The target is a rhodanese-like domain-containing protein from Saprospirales.

Target sequence: MERGKNKPPQSCAPRRWDMLKQQLNNLSPEAFREKLQGGGLLLDVRRPEEFAQGHLPGAINIDYLSFDLWEQLRALPRDKPILVYCQTERRALRVCMLLQNGGFPEVHNLDLGLNAWLKTFGRLAGS

Starting nanobody, numbered sequentially along the chain: QVQLVESGGGLVQPGRSLRLSCAASGYNIELGIVAWYRQAPGKQRELVASILGDGTTTYADSVKGRFTISRDNGKNTVYLQMNSLKPEDTAVYYCNVLPQDYWGQGTQVTVSS

All structures and binding changes described here are computational predictions, not experimental observations.

The T56N mutant is predicted to bind the target far better than the starting nanobody. The start has no reliable placement on the target, whereas the mutant settles with N56, in CDR2, against target L65. That contact alone does not explain so large a gain. This mutant becomes the working design.

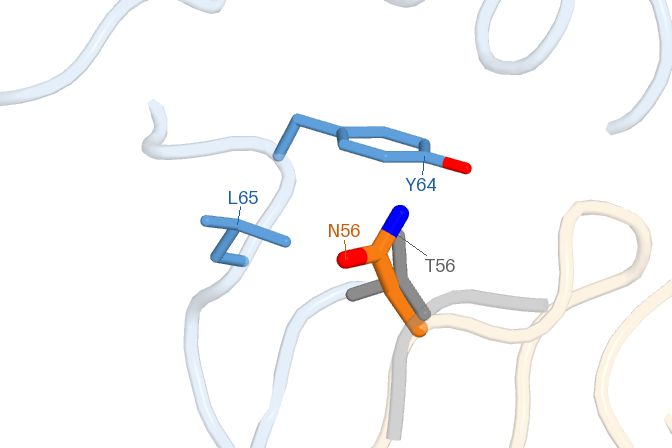
T56N beside target Y64 and L65, with the old side chain in gray, the new one in orange and target residues in blue. Throughout, dashed lines are the polar contacts of just the one model drawn; the text goes by what most predictions agree on, which may be fewer bonds.

The predicted effect of E30P with P99Y is a large reduction in target engagement. In the working design, E30 in CDR1 forms a salt bridge with target R16 and a backbone hydrogen bond to target R94, while P99 in CDR3 nestles among target W70, L98, N101 and G102. The mutant cannot be placed reliably and is dropped. Lost charge or added bulk could be responsible.

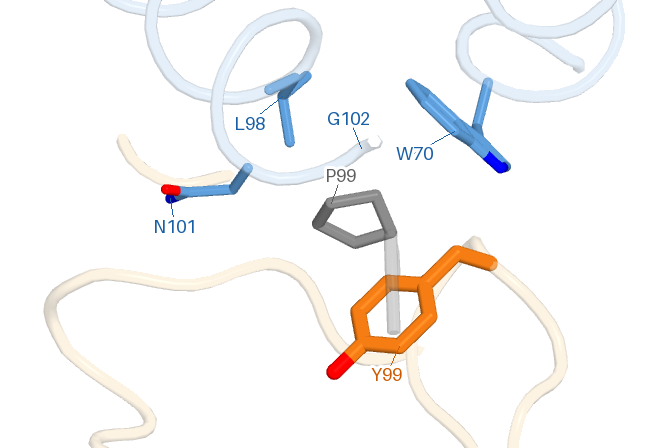
P99Y laid onto the earlier pose, with target W70, L98, N101 and G102.

The model suggests that E30D with T58N enhances recognition of the target. The shorter D30 keeps the salt bridge to target R16 and the backbone bond to target R94. N58 lies against target F67, as threonine does, and adds a hydrogen bond to the backbone of target L65. That bond may help, but the two contributions cannot be separated. Both replacements are carried forward.

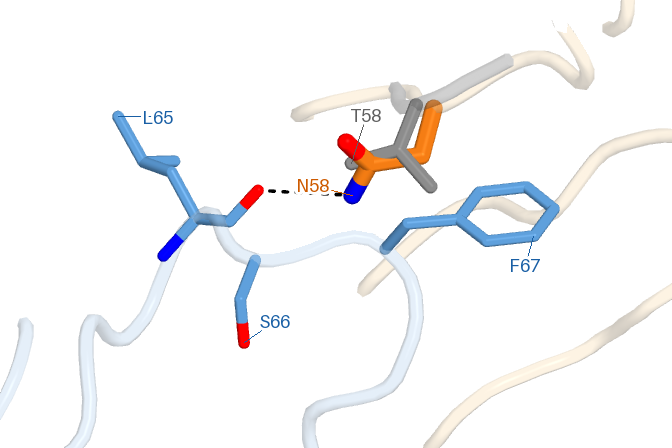
T58N with target L65, S66 and F67.

With L52F and N58Q, predicted binding goes down sharply. Beforehand, binder L52 rests on target Y64, and binder N58 contacts target L65 and F67; afterwards, no dependable pose emerges. Both side chains grow, so either may crowd this target loop. Neither is kept.

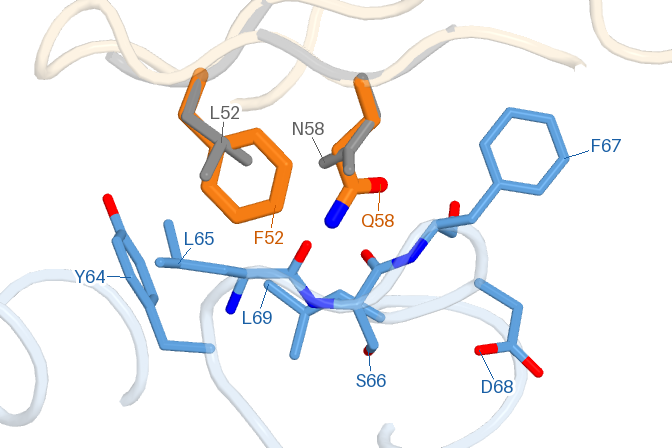
L52F and N58Q laid onto the earlier pose, with target residues Y64 through L69.

The mutant carrying G32E and P99L is expected to bind far worse than the working design. Binder G32 only grazes target L98, which P99 also contacts, and the mutant has no well-defined binding mode. Glutamate may not fit where glycine sits, or CDR3 may need proline's compact, rigid ring. The pair is discarded.

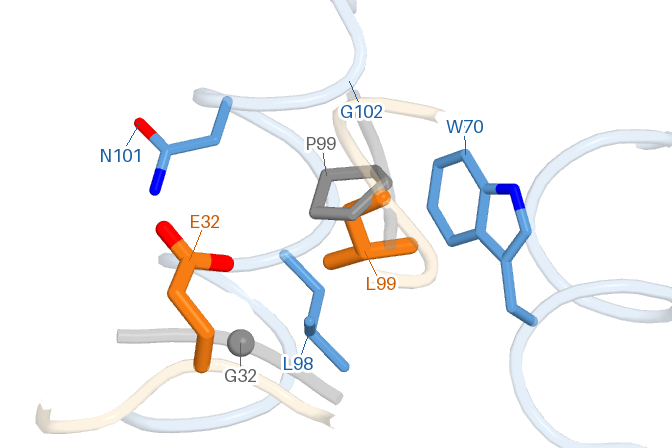
G32E and P99L laid onto the earlier pose, with target W70, L98, N101 and G102.

For G55D, modelled target engagement is improved. Binder G55 has no persistent contact, while D55 hydrogen-bonds to target Y64, taking over from binder D54. Binder D30 gains a salt bridge to target R94, binder L52 meets the same arginine, and binder N56 bonds to the Y64 backbone. These gains appear to outweigh the losses, which include binder L47's contact with target F67. D55 joins the working design.

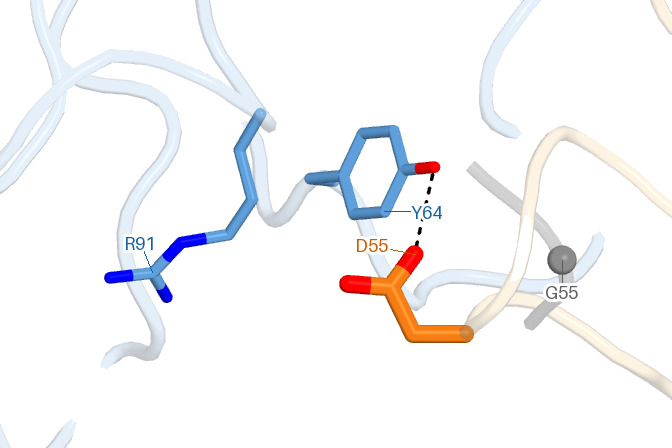
G55D with target Y64 and R91, the old binder laid onto the new pose.

The model suggests that D54R hinders recognition. Binder D54 only brushes target R94, and R54 finds no steady partner, so direct contacts explain little. A positive charge is plausibly unwelcome near the target's arginines. D54 stays.

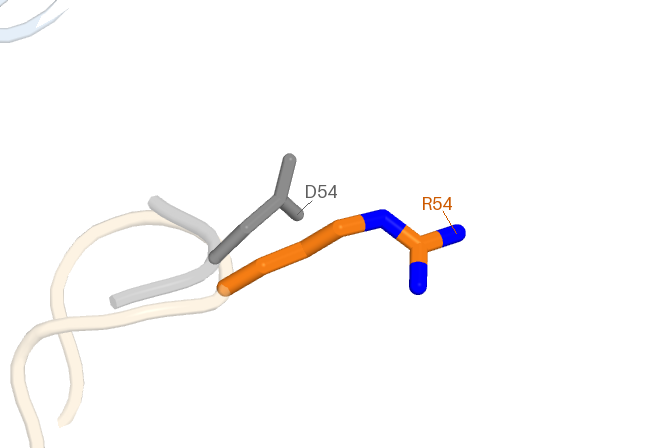
D54R, with no target residue close enough to be drawn.

When N28S and D55N are combined, computed binding goes down. Binder position 28 hydrogen-bonds to target R16 with either side chain, but N55 loses the bond to target Y64. Binder D54 returns to that tyrosine and binder L47 to target F67, while D30 loses its salt bridge, and L52 its packing, with target R94. This near reversal of the G55D changes points to position 55 without isolating it. Neither replacement is retained.

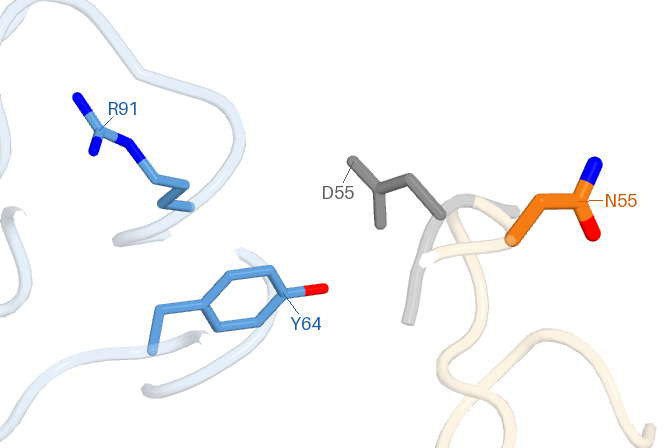
D55N with target Y64 and R91.

The mutant with N58A and L98Y is predicted to bind far worse. Binder A58 still touches target F67, and binder Y98 still touches target W70, but the pose shifts. Binder D55 and N56 lose their hydrogen bonds to target Y64, and binder L52 leaves target R94. Renewed contacts by binder L47 and D54 apparently do not compensate. Either size change could drive the shift, and both are dropped.

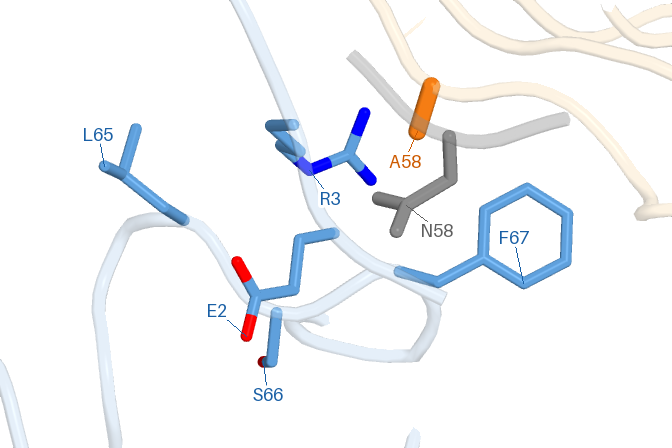
N58A with target L65, S66 and F67, along with E2 and R3.

The computed effect of L31Y with Q100K is improved target engagement. Binder Y31 preserves leucine's packing against target L20 and M97 and also reaches target Q23, to which it hydrogen-bonds. Tyrosine suits such a nonpolar patch with a polar edge. Binder K100 lies against target N101, which glutamine scarcely reaches, and binder L52 gains contact with target L98. Both replacements enter the working design, their separate shares unknown.

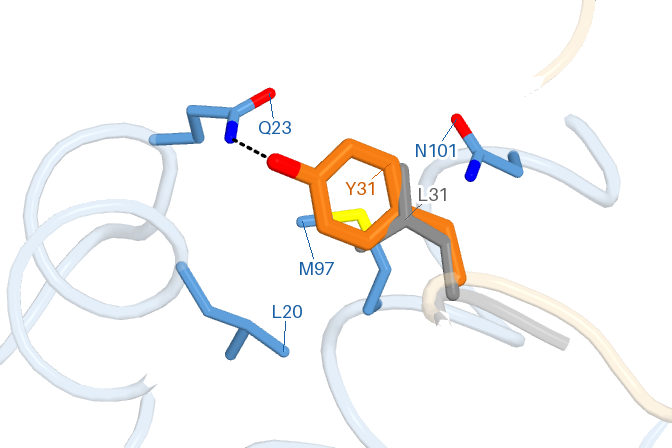
L31Y with target L20, Q23, M97 and N101.

The model suggests that G32K with L52F greatly hinders recognition. Binder L52 fits against target Y64, R94 and L98, with binder G32 just touching the last of these. The mutant lacks a reliable pose and is set aside. As in the earlier mutants that enlarge these positions, crowding is plausible, though neither replacement is tested alone.

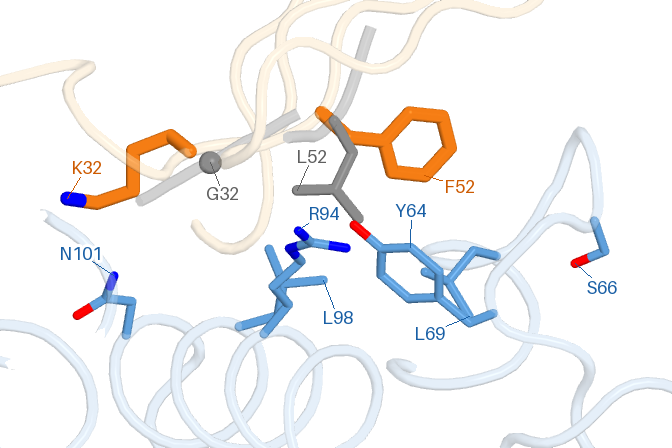
G32K and L52F with target Y64, S66, L69, R94, L98 and N101.

With D55A and P99R, expected binding falls steeply, and no convincing placement remains. Alanine cannot reproduce the hydrogen bond from binder D55 to target Y64. Arginine brings a long, charged side chain to the site where proline sits against target W70 and L98. Either could account for the result, and the working design is unchanged.

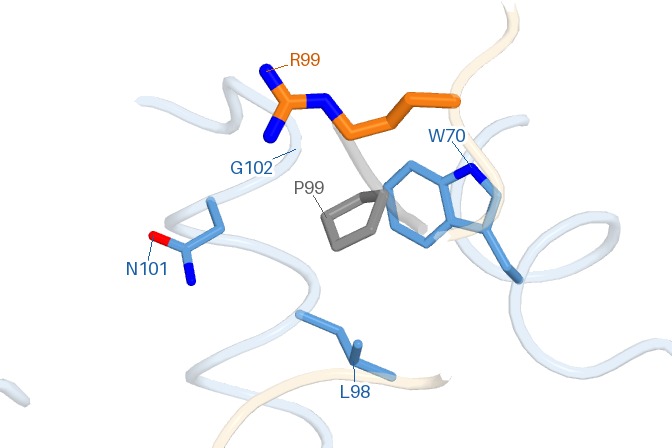
P99R laid onto the earlier pose, with target W70, L98, N101 and G102.

The binder's L98I mutant is predicted to bind worse. Both isomers contact target W70, so the contacts do not explain the difference. Isoleucine's branch near the backbone may suit this part of CDR3 less well. Leucine is retained.

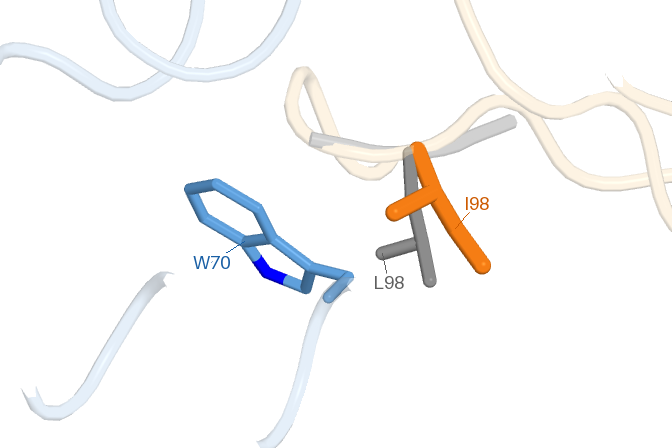
Binder L98I with target W70.

For D54N, predicted target engagement is greatly reduced. In the current working design, D54 forms a salt bridge with target R16; with asparagine, the binder has no dependable pose. Because size is nearly conserved, the negative charge is the likely requirement, in agreement with D54R. Aspartate is kept.

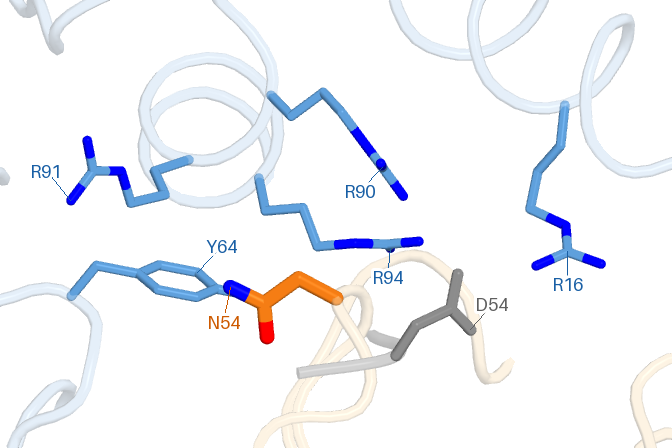
D54N laid onto the earlier pose, with target R16, Y64, R90, R91 and R94.

The model suggests that D30W with P99Y strongly impairs recognition. Binder W30 lies against target R16, W17 and R94 and keeps its backbone hydrogen bond, but both salt bridges disappear, as does the one from binder D54 to target R16. Binder Y31 and D55 also lose some packing. Y99 touches the same target residues as proline. Lost charge pairing is a reasonable explanation, although every mutant replacing P99 fares badly. The pair is rejected.

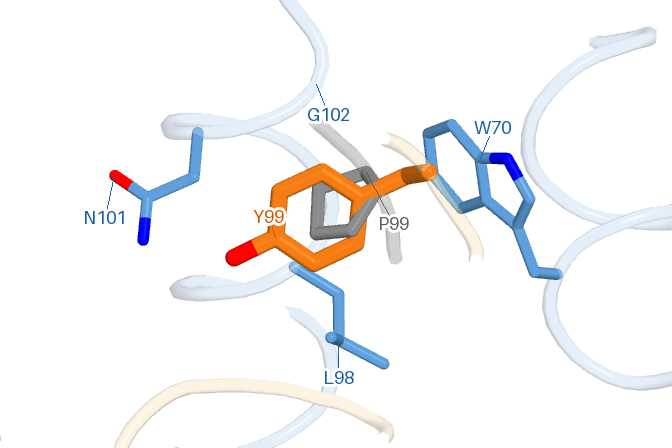
P99Y with target W70, L98, N101 and G102.

With L52T, modelled binding goes down. Threonine hydrogen-bonds to target Y64 but gives up leucine's packing against target Y64, R94 and L98. Binder D54 switches from target R16 to Y64, and binder D55 loses its hold on that tyrosine. The smaller, polar side chain probably underfills the site, and it is not adopted.

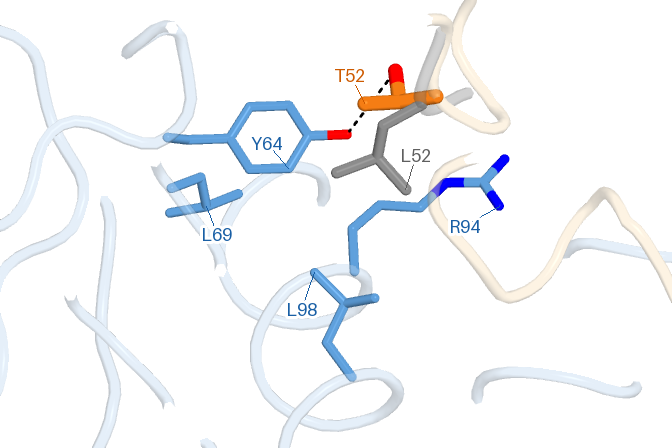
L52T with target Y64, L69, R94 and L98.

The best design overall carries E30D, L31Y, G55D, T56N, T58N and Q100K. It has a confidently modelled interface and is predicted to bind far better than the start.

Final sequence: QVQLVESGGGLVQPGRSLRLSCAASGYNIDYGIVAWYRQAPGKQRELVASILGDDNTNYADSVKGRFTISRDNGKNTVYLQMNSLKPEDTAVYYCNVLPKDYWGQGTQVTVSS

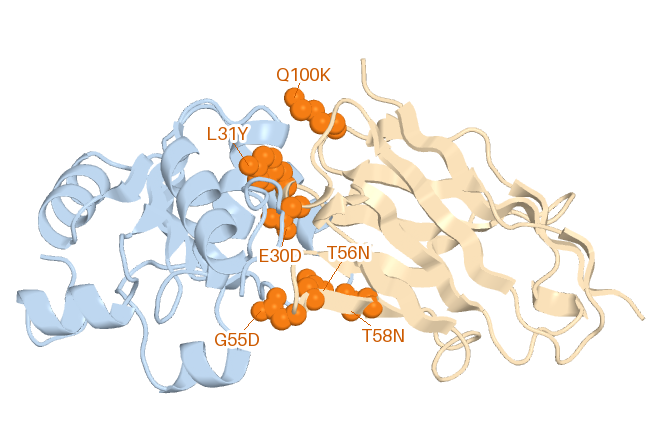
The whole final complex, with the target in pale blue, the binder in pale orange and side chains that differ from the start as orange spheres.

The predictions favor a binder that meets target R16 and R94 with negative charge, supplied by aspartates at positions 30 and 54. Binder framework R71 lies near those arginines, a possible repulsion that remains untested. Along the target loop from Y64 to F67, the favored binder offers a leucine at 52 for packing, D55 and N56 for hydrogen bonds, and N58 against the phenylalanine. On the target's helices, binder Y31 spans L20, Q23 and M97, and binder I33 meets target L98. In CDR3, a leucine at 98 and a proline at 99 cover target W70, with P99 and K100 also reaching target N101.

The predictions disfavor neutralizing or reversing the charge at binder position 54, threonine at 52 and isoleucine at 98. On the weaker evidence of paired replacements, they also argue against removing the acids at 30 or 55, enlarging G32 or L52, and replacing P99.